The target was a DUF669 domain-containing protein from Veillonella seminalis, and the binder was a 113-residue nanobody. Every complex described here was a computer model, so structures and outcomes alike were predictions rather than measurements.

Target sequence: MIQIKTDKRQGYMTDGGKKVPYGVYKCVVTAIGVDYTGNVPYFYLKVKVLTGEHRDEYINIYQAIDTGYGIWVVNRWLQALHDNISVEFKNYQSYTELIQTILATIKDKTVFTIDYQKDNVSLVKEG

Starting nanobody: DVQLQASGGGSVQAGGSLRLSCVASQNIYDFVYMGWYRQVPGSQRERVALIRSGGTRYAGSVEGRFTISRDNAKNSIYLQMNNLKPEDSAVYYCRALDEDSYWGQGTQVTVSS

Co-folded model of the target and the binder:
């Protein structure tokens, strides 16, 4: 039997206690960015749940982007947030600028459906 | 306005333990994450541990010895530091990240051989 799950492989998204349970939610994005404090850059994504039992609660997602795998994961999320336009990493400065441009377009207004699961998070724009 | 108050630092011999605490002025689940950082004079701040709704992460140099935790009822995070080494000596800062960074004042940890 081959065990492929480790906290370090995909552990950047492992569950360590949470307020909003796994599930599918309507949400808006309230923050995205890259945190350069310390020695590993981290992408973060914060969404606010709009409806249901967890209305006005937050889901926070983060991914280290010091490896090609981490960047690939974040590119998939950014593509979904950026009207399915392909996203490319060229360097950290331009990547951060692109992320801030995307946030400015969607912050607190564009509605997404988030499929929030232990090892897989995806977003789809509504309408 | 977010305020963070860190405490629990002190002096200890190598092999000893300390527990740091950081109390936030608001609900800590609303932050993207919180964490502990440390700084030795003349160096940049180093991320020691972070905690968020999805897990924890540690610097390699402290993994297995330090444990970050949180108590949401008390709006607090903690850093349990076991098997302390002289190279762990630093000022330790707690931090909360949203769109902006909020930093505590720092608490000195000194580990003597």
């Amino acid at each position: 039997m081959i065990q492929i799950k480790t906290d370090k492989r995909q552990g950047y998204m492992t569950d360590g206690g949470k307020k909003v349970p796994y599930g599918v939610y309507k949400c808006v994005v309230t923050a995205i960015g890259v945190d350069y404090t310390g020695n590993v850059p981290y992408f973060y994504l914060k969404v606010k749940v709009l409806t249901g039992e967890h209305r006005d609660e937050y889901i926070n997602i983060y991914q280290a982007i010091d490896t090609g795998y981490g960047i690939w994961v974040v590119n998939r999320w950014l593509q979904a947030l950026h009207d399915n336009i392909s996203v490319e990493f060229k360097n950290y400065q331009s990547y951060t600028e692109l992320i801030q441009t995307i946030l400015a377009t969607i912050k607190d207004k564009t509605v997404f459906t988030i499929d929030y699961q232990k090892d897989n998070v995806s977003l789809v724009k509504e309408g | 306005d977010v305020q963070l108050q860190a405490s629990g630092g002190g002096s200890v011999q190598a092999g000893g333990s300390l527990r740091l605490s950081c109390v936030a002025s608001q609900n800590i689940y609303d932050f993207v994450y919180m964490g502990w950082y440390r700084q030795v004079p003349g160096s940049q701040r180093e991320r020691v541990a972070l905690i968020r709704s999805g897990g924890t992460r540690y610097a390699g140099s402290v993994e297995g010895r330090f444990t970050i935790s949180r108590d949401n009822a008390k709006n607090s995070i903690y850093l349990q530091m076991n098997n302390l080494k002289p190279e762990d000596s630093a000022v330790y800062y707690c931090r909360a990240l949203d769109e902006d960074s909020y930093w505590g004042q720092g608490t000195q940890v000194t580990v003597s051989s």

The target's site combined strand residues, including D35, Y42, Y44, K46, N60 and Y62, with loops carrying K18, K19, Y22 and T37. The nanobody met it with all three CDR loops and part of its framework. Numbering ran sequentially along each chain, without an antibody scheme. All changes were to the binder, and each candidate was built from the best so far, the working design.

The first candidate carried Y29E, R52I and S53R. The predicted outcome was a loss of affinity. Binder Y29 had rested against target K19 and binder S53 against K18, while binder R52 had hydrogen-bonded to the target's Y12 backbone and Y62. No reliable pose emerged, though arginine beside a lysine may have been repelled.

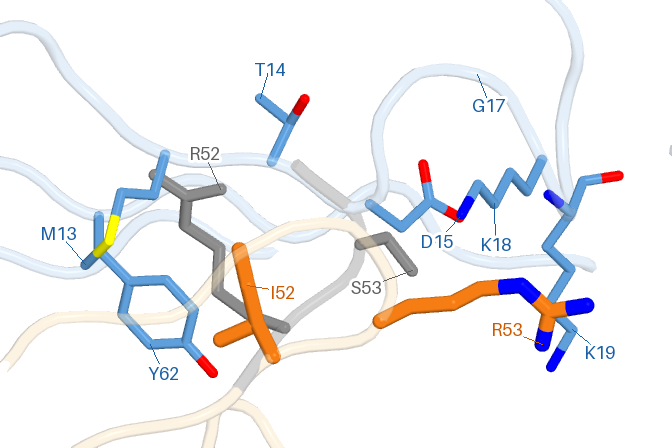
R52I and S53R near target M13, K18 and Y62, with old side chains gray, new ones orange and target residues blue. These views use one predicted model apiece and draw its polar contacts as dashes; the description keeps to bonds found in a majority of the models.

Compared with the working design, the binder carrying Y33R and D98E showed a large predicted loss of affinity. Binder Y33 had hydrogen-bonded to target D35, and binder D98 had formed a salt bridge with target K46. Both replacements looked electrostatically reasonable, but the model could not place the binder with confidence, leaving the cause unclear.

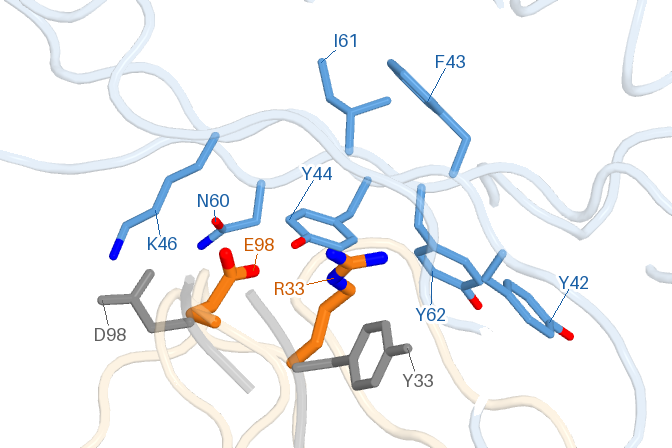
Y33R and D98E overlaid on the earlier pose, near target Y44, K46 and Y62.

V32Q with R57I made for a much worse binder in the prediction. Binder V32, in CDR1, had packed against target Y44 and K46, whereas R57 had only grazed the target. A polar amide may have suited that packing site poorly, but there was no dependable pose to check.

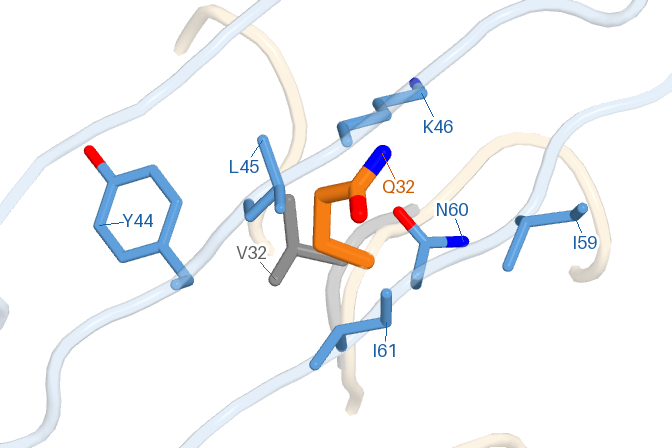
V32Q overlaid on the earlier pose, near target Y44, K46 and N60.

Given V32Y and D98I, predicted binding dropped sharply. Again the pose was uncertain. Tyrosine may have crowded target Y44, and isoleucine could not replace the salt bridge to K46.

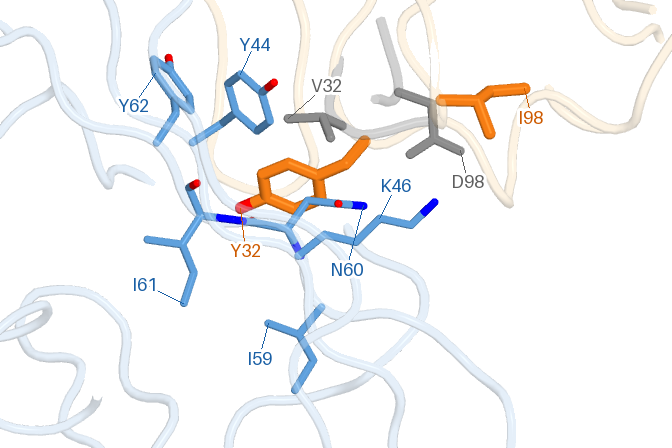
V32Y and D98I overlaid on the earlier pose, near target Y44, K46 and N60.

Next came D98Y alone, for which the predicted outcome was a large loss of affinity. No convincing complex formed. This single change suggested that the CDR3 aspartate's pairing with target K46 mattered, and that a bulky neutral ring was no substitute.

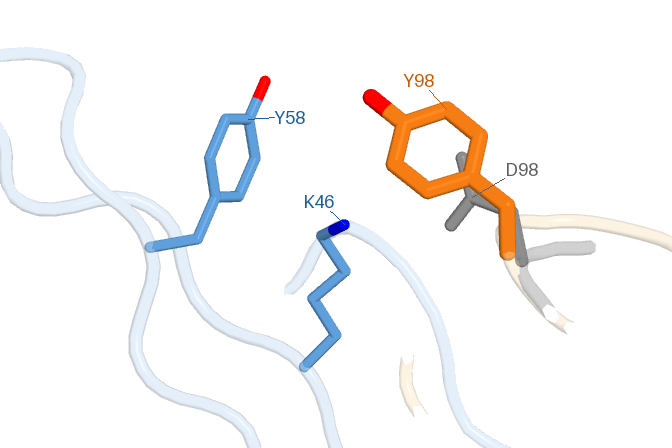
D98Y beside target K46 and Y58.

Relative to the working design, the binder with L97P showed a steep loss of computed affinity. Binder L97 had lain against target D35 and Y44. The pose was unresolved, but proline plausibly gave up that reach and constrained the CDR3 backbone.

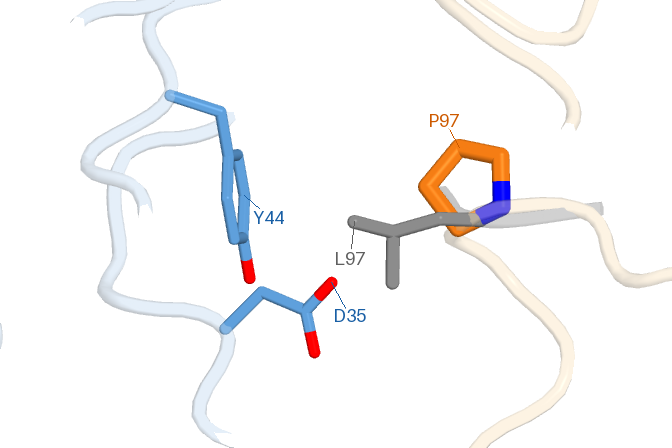
L97P overlaid on the earlier pose, near target D35 and Y44.

Y33T with S53D made for a much better predicted binder. The pose shifted as binder position 33 gave up its hydrogen bond to target D35 and only brushed Y62. Binder D53 left target K18 and hydrogen-bonded to N60, whose amide is a natural partner for a carboxylate. Binder V32 gained packing on Y62, although F31 and R52 each lost a hydrogen bond. Neither change could be credited alone, and both entered the working design.

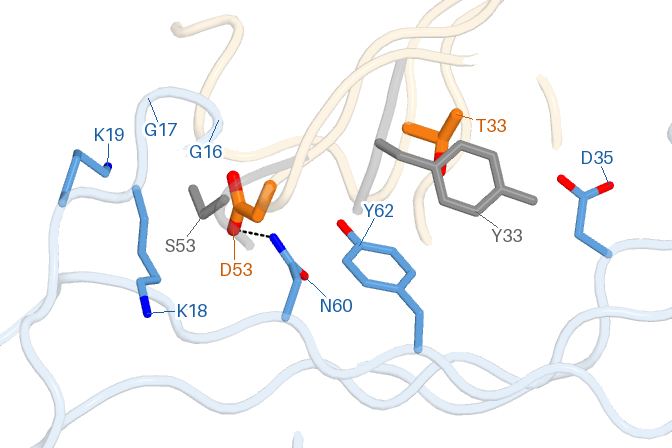
S53D and Y33T among target K18, D35, N60 and Y62.

With Y29Q and T56D, modelled binding dropped. Binder position 29 still touched target K19, and position 56 made no lasting contact before or after. The hydrogen bond to target N60 passed from binder D53 to the F31 backbone. That exchange, or the missing aromatic ring, may have contributed.

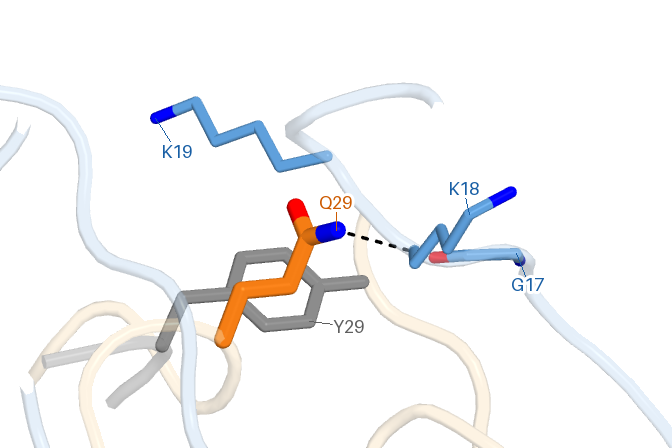
Y29Q beside target G17, K18 and K19.

The next candidate carried V32I, and the predicted outcome was a gain of affinity. Like valine, isoleucine packed against target Y44, K46 and Y62, but its backbone hydrogen bond to Y62 disappeared, as did the bond from binder D53 to N60. The extra carbon presumably filled the space better without glutamine's polarity or tyrosine's bulk. I32 was carried forward.

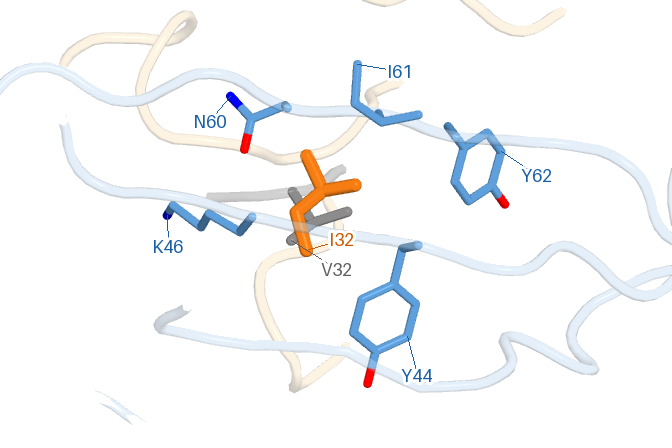
V32I among target Y44, K46 and Y62.

Compared with the working design, the binder carrying G54D and R95Q lost predicted affinity. Binder R95 had formed a salt bridge with target D35 and a hydrogen bond to T37, while the shorter, neutral glutamine held no stable contact. In a shifted pose, binder position 54 traded a backbone hydrogen bond with target G17 for packing on Y62. The missing salt bridge was a plausible cause, though not an isolated one.

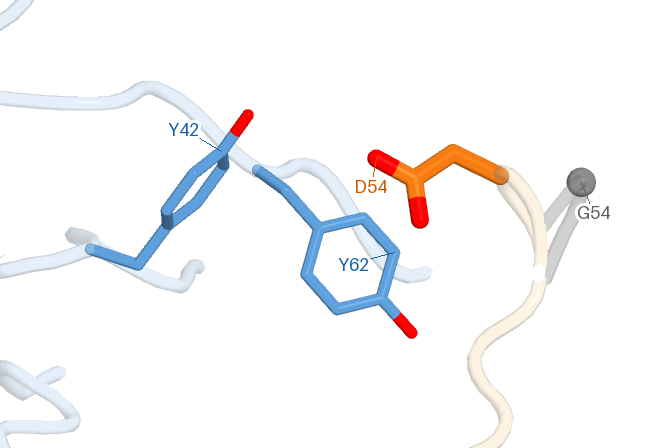
G54D near target Y42 and Y62, with the old binder overlaid on the new pose.

R57D alone made for a worse binder in the model. Binder R57 had skimmed target Y42, whereas the aspartate touched G38 and N39 and hydrogen-bonded to the N39 backbone. The binder adopted a different pose, which apparently cost more than these contacts returned.

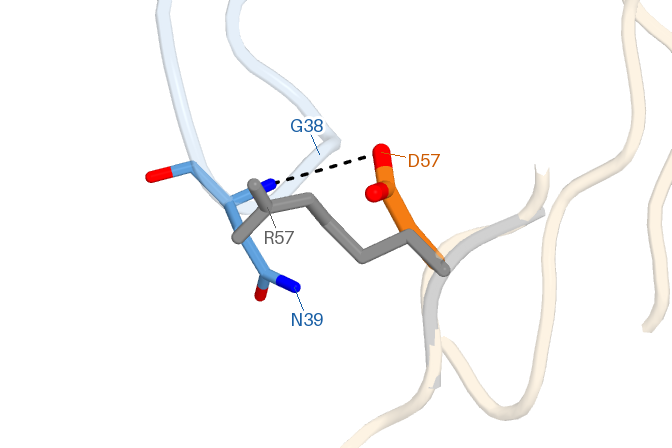
R57D near target G38 and N39, with the old binder overlaid on the new pose.

Given T33Y, R52F and G54D, predicted binding stayed about level. As the pose shifted, binder Y33 regained its hydrogen bond to target D35. Binder F52 packed on Y42 and Y62 but lacked arginine's bond to the Y62 backbone, and binder D54 hydrogen-bonded to target Y22 and Y62. Binder Y29 and I32 lost some contacts, so gains and losses may have cancelled. The working design was unchanged.

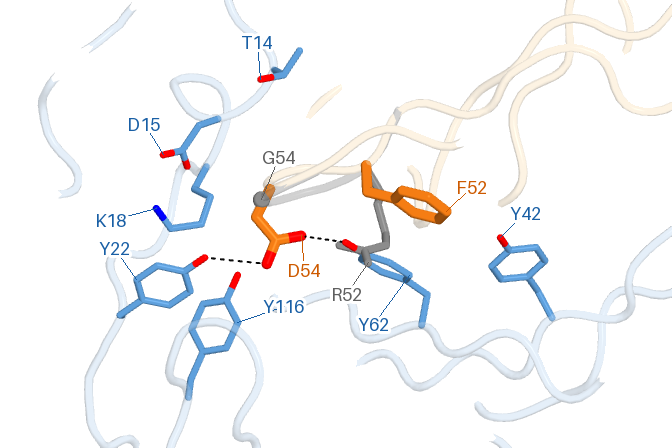
G54D and R52F among target K18, Y22, Y42 and Y62.

F31H followed, and its predicted outcome was a large loss of affinity. Binder F31 had hardly touched target N60, and the variant had no trustworthy pose, so contacts did not explain the result. The phenyl ring may have supported the shape of CDR1.

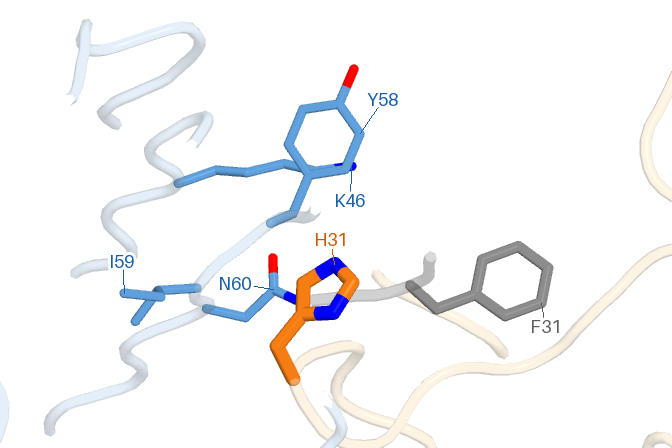
F31H overlaid on the earlier pose, near target K46, Y58 and N60.

Against the working design, the binder carrying R52L, G54D and R57D showed a predicted gain in affinity. The pose shifted, with binder L52 keeping the packing on target Y62 but losing the bond to its backbone. Binder D54 and D57 hydrogen-bonded to target Y22 and Y42 respectively, and binder D30 gained a salt bridge to K19. Tyrosine hydroxyls are good donors for carboxylates, yet R57D alone had lowered predicted affinity, so any benefit seemed to depend on the neighboring changes. All three were kept.

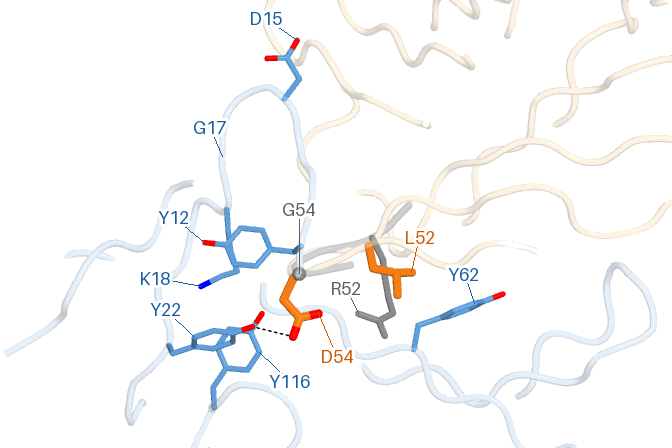
G54D and R52L among target K18, Y22 and Y62.

T33Y with D53G made for a far worse predicted binder. Binder Y33 again hydrogen-bonded to target D35, but glycine lost the bonds that binder D53 had by then formed with the side chain and backbone of target N60. The pose shifted and the D30 salt bridge vanished. Since T33Y had been tolerated in another combination, D53G was the likelier cause.

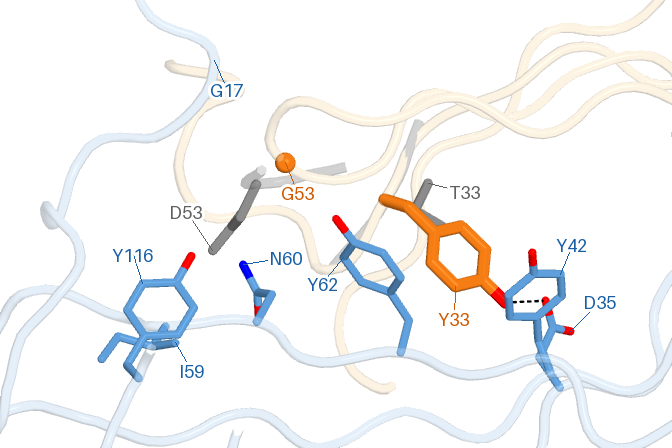
D53G and T33Y among target D35, Y42, N60 and Y62.

With L97F and E99R, computed binding rose. Binder F97 kept leucine's contacts with target D35 and Y44 and also reached Y62. Binder R99 still lay against target A31 but lost glutamate's salt bridge to K107. The broader aromatic packing may have outweighed that loss, though the changes were not tested separately. Both joined the working design.

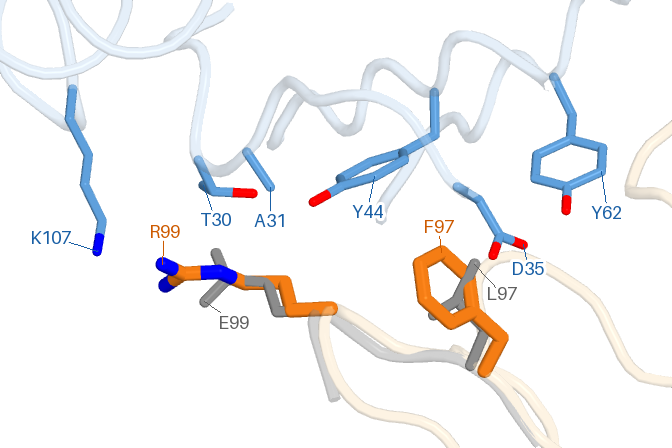
L97F and E99R among target A31, D35, Y44, Y62 and K107.

Another candidate carried R95N, and the predicted outcome was a large loss of affinity. No credible pose was found. Like glutamine earlier, asparagine lacked the length and charge with which binder R95 had engaged target D35 and T37.

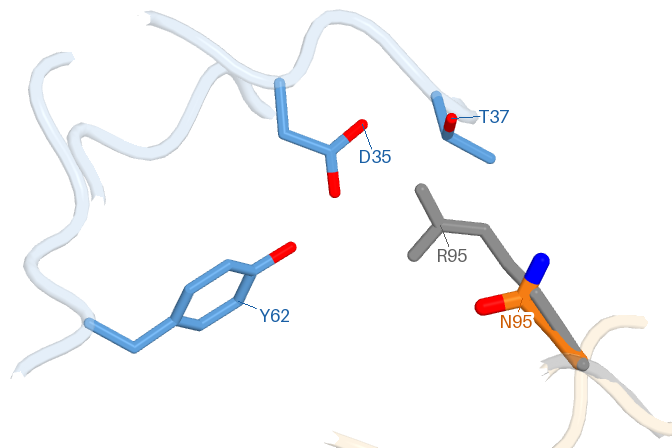
R95N overlaid on the earlier pose, near target D35 and T37.

The best design overall therefore combined V32I, Y33T, R52L, S53D, G54D, R57D, L97F and E99R. It had a confidently modelled interface and was predicted to bind far better than the starting nanobody.

Final nanobody: DVQLQASGGGSVQAGGSLRLSCVASQNIYDFITMGWYRQVPGSQRERVALILDDGTDYAGSVEGRFTISRDNAKNSIYLQMNNLKPEDSAVYYCRAFDRDSYWGQGTQVTVSS

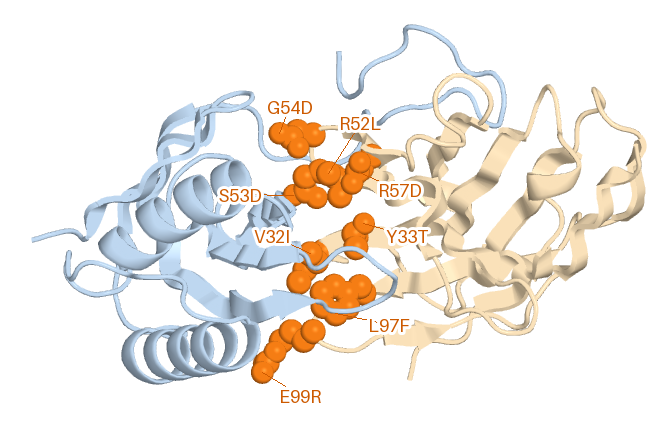
The final complex, with the target pale blue, the binder pale orange and side chains differing from the start as orange spheres.

Taken together, the predictions favored hydrophobic packing on target Y44 and Y62, supplied by a medium-sized branched side chain at binder position 32, leucine at 52 and phenylalanine at 97, with a small threonine at 33 alongside. They favored two salt bridges, from binder R95 to target D35 and from binder D98 to target K46. In CDR2 they favored aspartate at 53 facing target N60, and aspartates at 54 and 57 facing Y22 and Y42 when introduced together with L52. They also favored keeping the binder's aromatic Y29 and F31. The changes to avoid were neutral amides at 95, replacement of D98, proline at 97, histidine at 31 and D57 on its own, and probably also glycine at 53 and polar or bulky residues at 32.